Q: The target is a LytTR family transcriptional regulator from Eubacteriales: MKCEIIIDPKCEEKVVIYAKASSALTEEIKRIAEENTGELFGYMGGEIVKLDLANISCIAVMDNRVHALCGKDWYLLKERLYVLEEKLPENFVRINQSCLANIRHMKKFDASISGTLKITFKNGYVDYVSRRQLKLIKQRIGI

The starting design is a 70-residue minibinder: EPEELEDLDPEDRIIQRFRRMQMEYMRQQRRAGGNGDDDEDEIEAEMRAIEREFLRMMQQYDEEELLLLQ

Predicted structure:
């Protein structure tokens, strides 16, 4: 497969794949290109805010309600966590029963004495990978 | 609809509790407006205390689990 990158500050950013048939390679390229594209609506202080998936560090349940962390702010979401797990791009991975984490926002990983994995996000937020999810997360992150 | 997380594993309940403690502490810090270097040291110390409590709860869960396997 031949690849070219054309830099034009005025272009609409897009990826076009010319292939004779769909393949595992073309699906992987499409998946990567569609990663962090899309939108969610978050609710905070009576306001409705359009959330860019690229800016979401994680989606987690707090007080039995689903929230998205953007920067240091938590926005209430109306979708259920399992729906979001199926809908969101592959860079959002389940790290425990109550959290989907954006792997692009993970900064640091520390094994704890208890055998869990501590994740420090780029914004300083901390969460833990449940032992049930640990094998899958290590494979996904390449550790 | 209140029941997003029915039937959480005990480990995940502990993780949930840690997340709530962290969020409440960070919310308090934003409202207080932060002052100087003493606030930074105090924030770090409190976050370590919250993490120690989380790890203690996980250790207790592991010990109880091992007893059930005997």
């Amino acid at each position: 497969m031949k690849c070219e990158i054309i830099i034009d500050p005025k272009c609409e950013e897009k990826v076009v794949i010319y292939a004779k048939a769909s393949s595992a390679l073309t699906e992987e390229i499409k998946r990567i290109a569609e990663e962090n594209t899309g939108e969610l609506f978050g609710y905070m202080g009576g306001e409705i805010v359009k959330l860019d998936l690229a800016n979401i560090s994680c989606i987690a349940v707090m007080d039995n309600r689903v929230h998205a962390l953007c920067g240091k702010d938590w926005y209430l979401l109306k979708e259920r966590l399992y729906v979001l797990e199926e809908k969101l791009p592959e860079n959002f991975v389940r790290i425990n029963q109550s959290c989907l984490a954006n792997i692009r926002h993970m900064k640091k990983f520390d094994a704890s004495i208890s055998g869990t994995l501590k994740i420090t996000f780029k914004n300083g937020y901390v969460d833990y990978v449940s032992r049930r999810q640990l094998k899958l997360i290590k494979q996904r992150i390449g550790i | 609809e209140p029941e997003e997380l029915e039937d959480l594993d005990p480990e995940d309940r502990i993780i949930q509790r840690f997340r709530r403690m962290q969020m409440e502490y960070m919310r308090q810090q934003r409202r207080a407006g932060g002052n100087g270097d003493d606030d930074e040291d105090e924030i770090e110390a409190e976050m370590r205390a919250i993490e120690r409590e989380f790890l203690r709860m996980m250790q207790q869960y592991d010990e109880e689990e091992l007893l059930l396997l005997q």

How does it sit on the target?

A: The structures and binding outcomes discussed here are all computed, not measured. The binder's opening loop runs past target V61, R80 and Q97. Its first helix stretches from target R131, across Y125 and M62, to D73, and its second helix meets target K118, Y128 and R131.

Q: What does R19H do?

A: R19, in the first helix, forms a salt bridge with target D127 and hydrogen bonds to N96, S98, Y125 and the V61 backbone. The mutant is a poorer predicted binder. Histidine retains contact only with target M62, S98 and D127, probably lacking the reach to span the site.

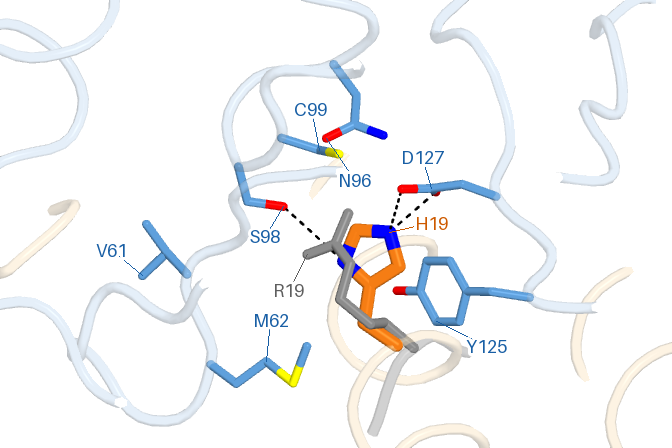
R19H near target S98, Y125 and D127, with the old side chain gray, the new one orange and target residues blue. Only one of the repeated predictions is pictured each time, with dashes for its possible hydrogen bonds; the text follows the consensus of the predictions, so the two can differ.

Q: And F54D, in the second helix?

A: F54 rests against target Y128. The substitution is predicted to destabilize the complex. Aspartate finds no lasting partner, and the loss of contact between aromatic rings is the likely cost.

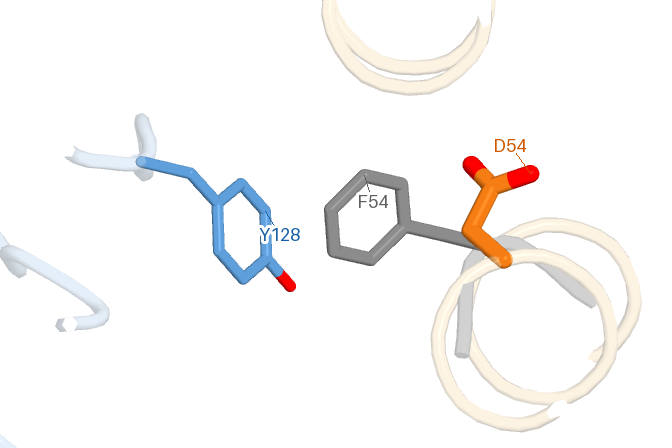
F54D beside target Y128.

Q: How about I15E?

A: I15, in the first helix, lies against target N96, Y128 and S130. Glutamate is expected to hurt greatly. The mutant cannot be placed reliably on the target, so its contacts are unknown, though burying a charge where a hydrophobic side chain sat may be to blame.

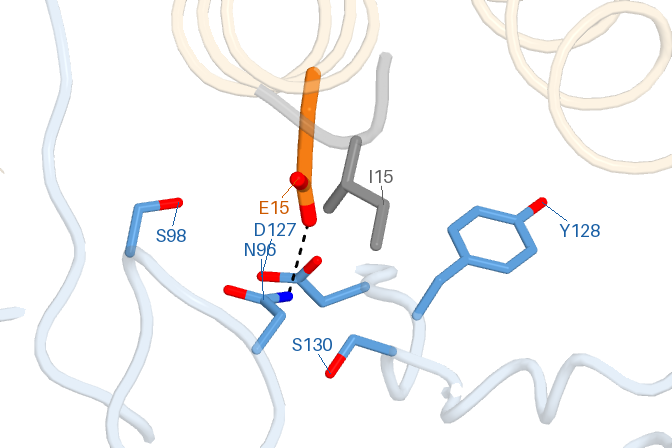
I15E with target N96, Y128 and S130.

Q: What happens with L8Y?

A: L8, in the opening loop, touches target Q97. Tyrosine is predicted to boost binding, and this mutant becomes the working design. The ring meets both Q97 and S98 on the target, and binder D12 and Q16 also engage S98, although L5 leaves target V61 and S98. The larger side chain may help organize this polar patch.

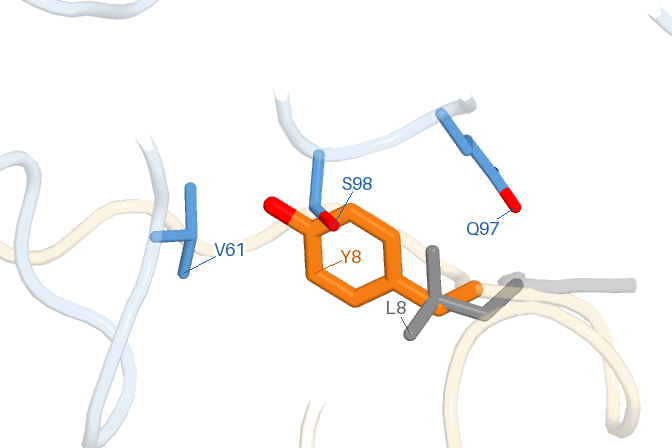
L8Y next to target Q97 and S98.

Q: With Y8 in place, what does L5E do?

A: L5 now only grazes target R80. The substitution is predicted to diminish binding. Glutamate holds nothing steadily, and binder Y8 and D9 lose contacts with target Q97, suggesting that leucine helps position the loop.

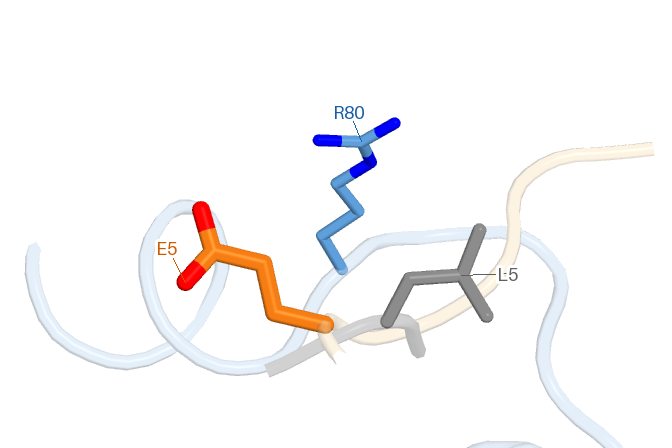
L5E near target R80.

Q: What about R30K?

A: R30, in the first helix, pairs with target D73 and hydrogen bonds to the K72 backbone. Predicted binding is essentially unchanged, and the working design keeps arginine. Lysine preserves the salt bridge without the backbone bond, so that bond seems dispensable.

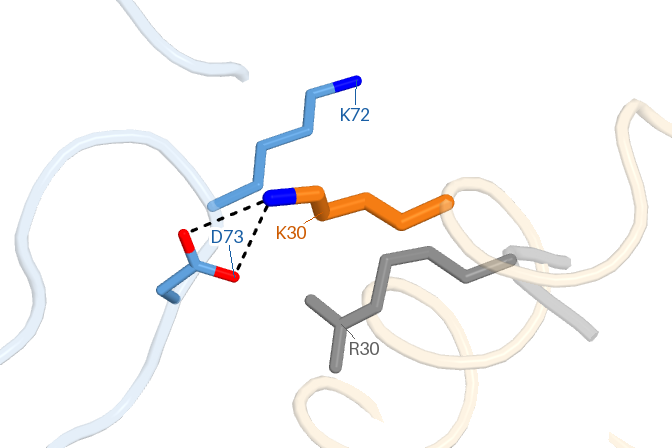
R30K with target K72 and D73.

Q: And P2E?

A: P2, near the start of the loop, leans on target K78. The change is expected neither to help nor to hurt, and proline stays. Glutamate has no stable contact, which suggests the K78 contact counts for little in this design.

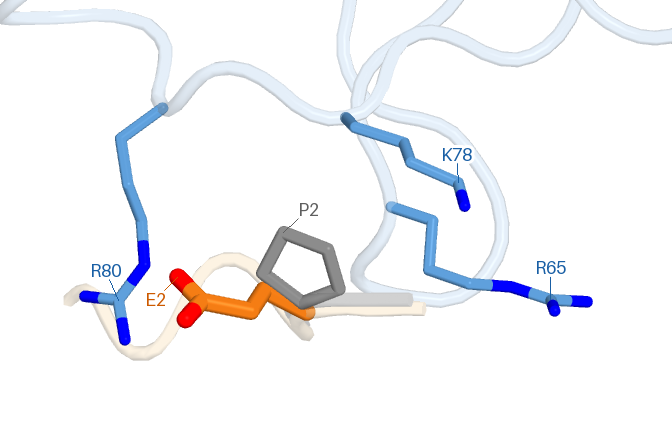
P2E near target R65, K78 and R80.

Q: How does E4N fare?

A: E4 tucks against target V61, V66, R80 and L81, with hydrogen bonds to the N64 and L81 backbones. Asparagine makes a poorer predicted binder. It loses its hold, and binder E3 takes over contacts with target V61, N64 and V66. The site appears to prefer a glutamate, even if the loop must shift to supply one.

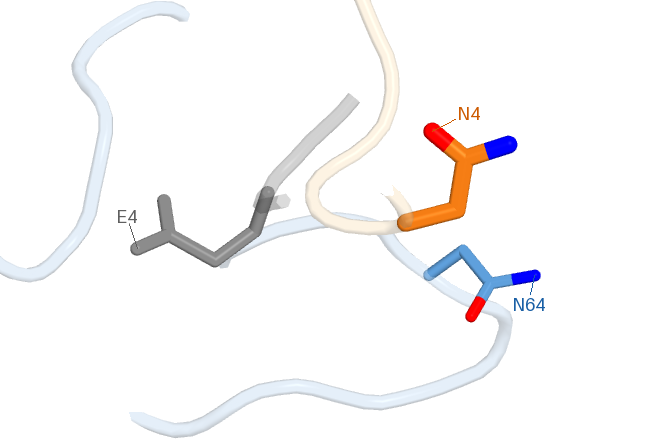
E4N near target N64, with the old binder laid onto the new pose.

Q: What does E11S do?

A: E11, early in the first helix, touches target S130 and holds R131 through a salt bridge and a hydrogen bond to its backbone. Serine is predicted to destabilize the complex severely. It merely rests against R131, and binder Y8, D9 and D12 lose contacts at target Q97 and S98. Both charge and reach probably matter.

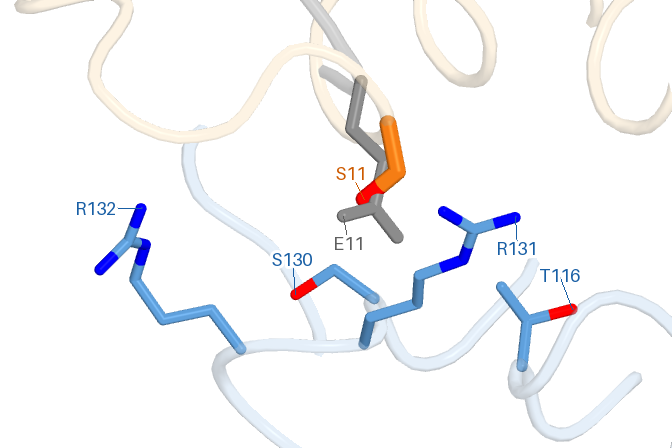
E11S beside target S130, R131 and R132.

Q: What about Y8S?

A: Y8 covers target Q97 and S98. This substitution is expected to hurt. Serine only brushes Q97, implying that tyrosine's value lies in its broad ring, which a hydroxyl alone cannot replace.

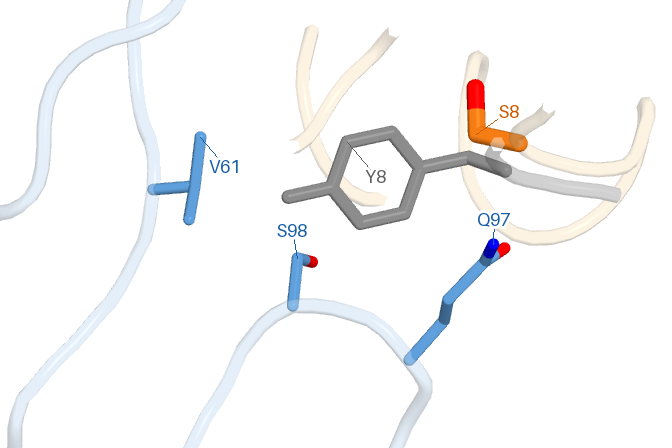
Y8S with target Q97 and S98.

Q: And R19L?

A: R19 lies against target A60, M62 and Y125 while maintaining its hydrogen bonds and its salt bridge to D127. The mutant is a far poorer predicted binder. Leucine touches target Y125 and D127 but makes no polar bonds. Together with histidine, it points to a need for arginine's long, charged, hydrogen-donating side chain.

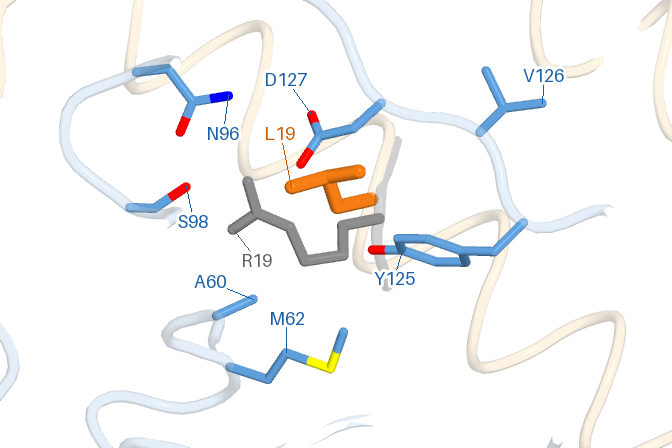
R19L among target M62, Y125 and D127.

Q: What happens with E4Q?

A: E4 occupies the site around target V61, V66 and L81. Glutamine is predicted to diminish binding. It only skims target R80, and binder E3 again moves in. Since glutamine matches glutamate's length and neither amide holds the site, the negative charge is the likely requirement.

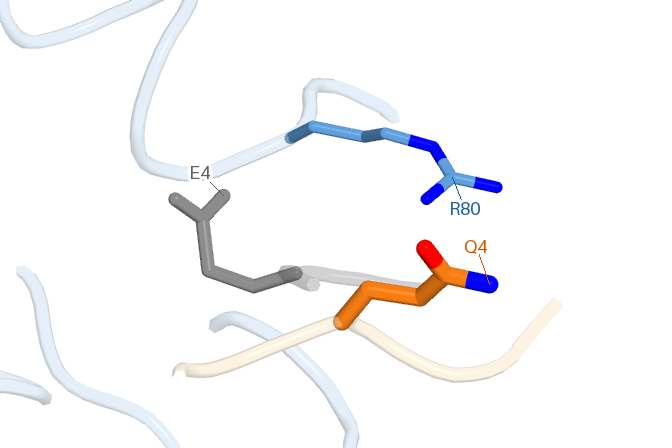
E4Q near target R80, with the old binder overlaid on the new pose.

Q: How about F54N?

A: F54 sits against the ring of target Y128. Asparagine is expected to hurt. Like aspartate, it makes no persistent contact, so the common problem seems to be the loss of a large nonpolar surface, whatever the charge.

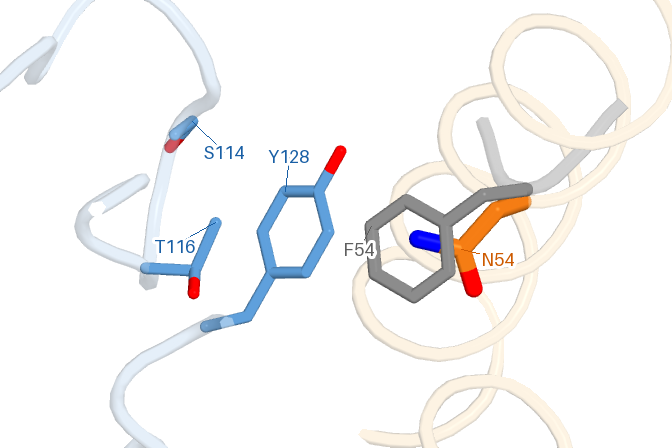
F54N with target S114, T116 and Y128.

Q: What does D62E do?

A: Binder D62, in the second helix, forms a salt bridge with target R131. The substitution is predicted to stabilize the complex and joins L8Y in the working design. Glutamate instead touches and hydrogen bonds to target S114, perhaps thanks to its extra length. Binder R19 and M26 also gain contacts with target W74 and L69, respectively, while some others lapse, so the benefit may not be purely local.

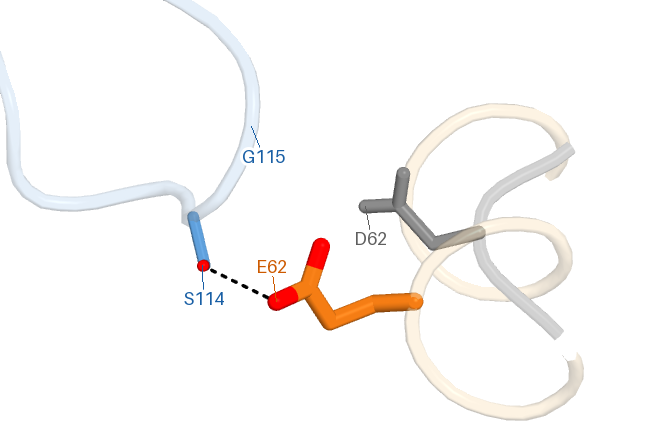
D62E beside target S114 and G115, with the old binder laid onto the new pose.

Q: And M23Y?

A: M23, in the first helix, nestles against target M62 and W74. The tyrosine mutant is a poorer predicted binder. It touches the same residues, so the local contacts do not explain the result. Binder M26 and Q29 lose contacts with target L69 and K72, possibly because the rigid ring nudges the helix.

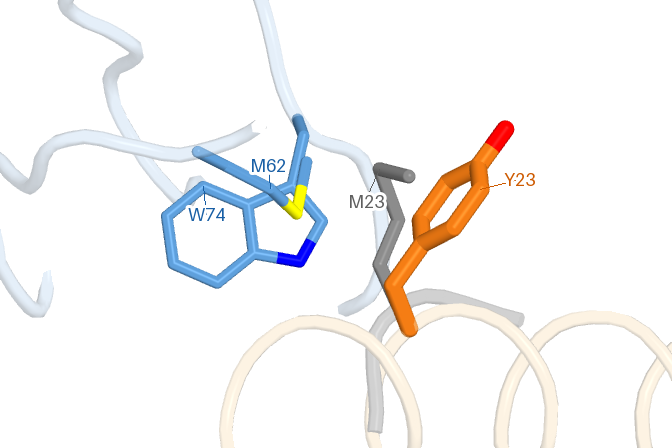
M23Y against target M62 and W74.

Q: How does D12E fare?

A: D12, in the first helix, hydrogen bonds to target S98 and the Q97 backbone. Glutamate is predicted to diminish binding sharply. It keeps the Q97 bond and reaches target N96 but releases S98, while binder E4 loses target V61 and N64. The added length probably disturbs a close fit and displaces the loop.

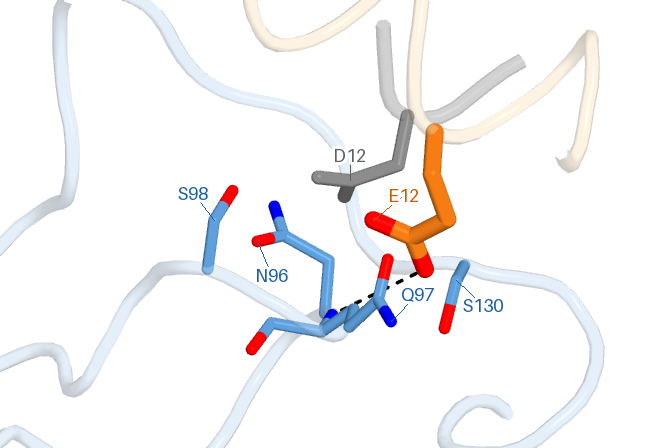
D12E with target N96, Q97 and S98.

Q: What does P2E do now that E62 is present?

A: P2 still rests on target K78. Here the substitution is expected to hurt. Glutamate makes only glancing contact with target N64, R65 and R80, and binder E4 loses target V61, N64 and V66. A previously neutral change thus seems to unseat the loop in this background.

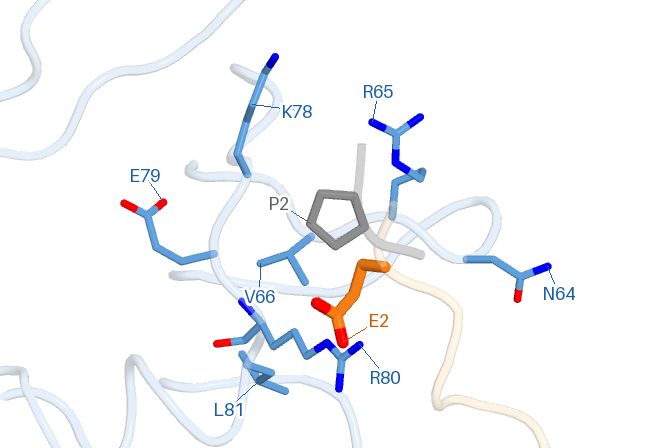
P2E near target N64, R65, K78 and R80.

Q: And L5E in this background?

A: L5 has just a faint contact with target R80. The substitution is again predicted to destabilize the complex. Glutamate finds no steady partner, and binder D9 and D12 lose hydrogen bonds to target Q97, consistent with an indirect role for leucine in setting the loop.

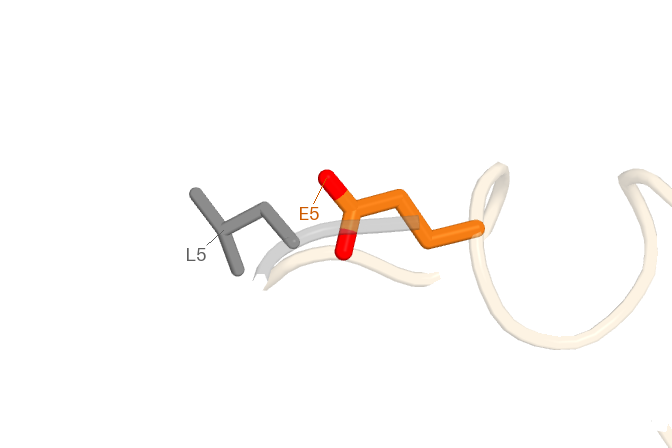
L5E, with the old binder overlaid on the new pose and no target residue close enough to draw.

Q: Which design comes out best overall?

A: L8Y+D62E, a far better predicted binder than the starting design, with a confidently modelled interface: EPEELEDYDPEDRIIQRFRRMQMEYMRQQRRAGGNGDDDEDEIEAEMRAIEREFLRMMQQYEEEELLLLQ

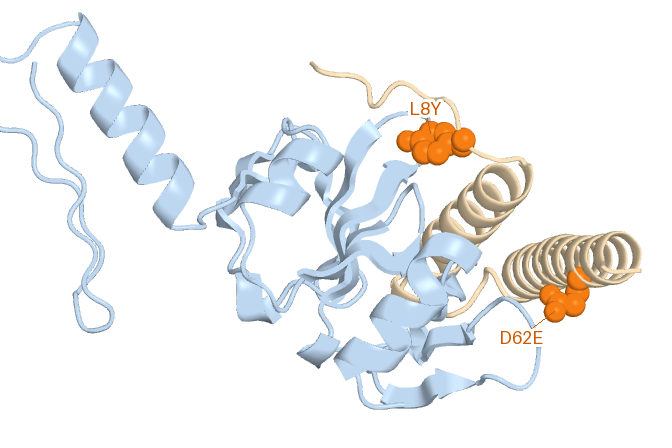
The whole final complex, with the target pale blue, the binder pale orange and the L8Y+D62E side chains as orange spheres.

Q: What does this target want from a binder?

A: The predictions favor closely fitted polar anchors: arginine at binder position 19 for target D127 and its neighbors, glutamate at 11 for target R131, the shorter aspartate at 12 for target Q97 and S98, and glutamate at 4 by the target L81 backbone. They also favor tyrosine at 8 over target Q97 and S98, and glutamate at 62 reaching target S114.

Around these, they prefer hydrophobic side chains: binder I15 and F54 near target Y128, flexible M23 against target M62 and W74, and P2 and L5 in the loop. Position 30 accepts arginine or lysine. They argue against shortening or neutralizing the anchors, lengthening D12, putting tyrosine at 23, or replacing the hydrophobic residues with acidic or small polar ones.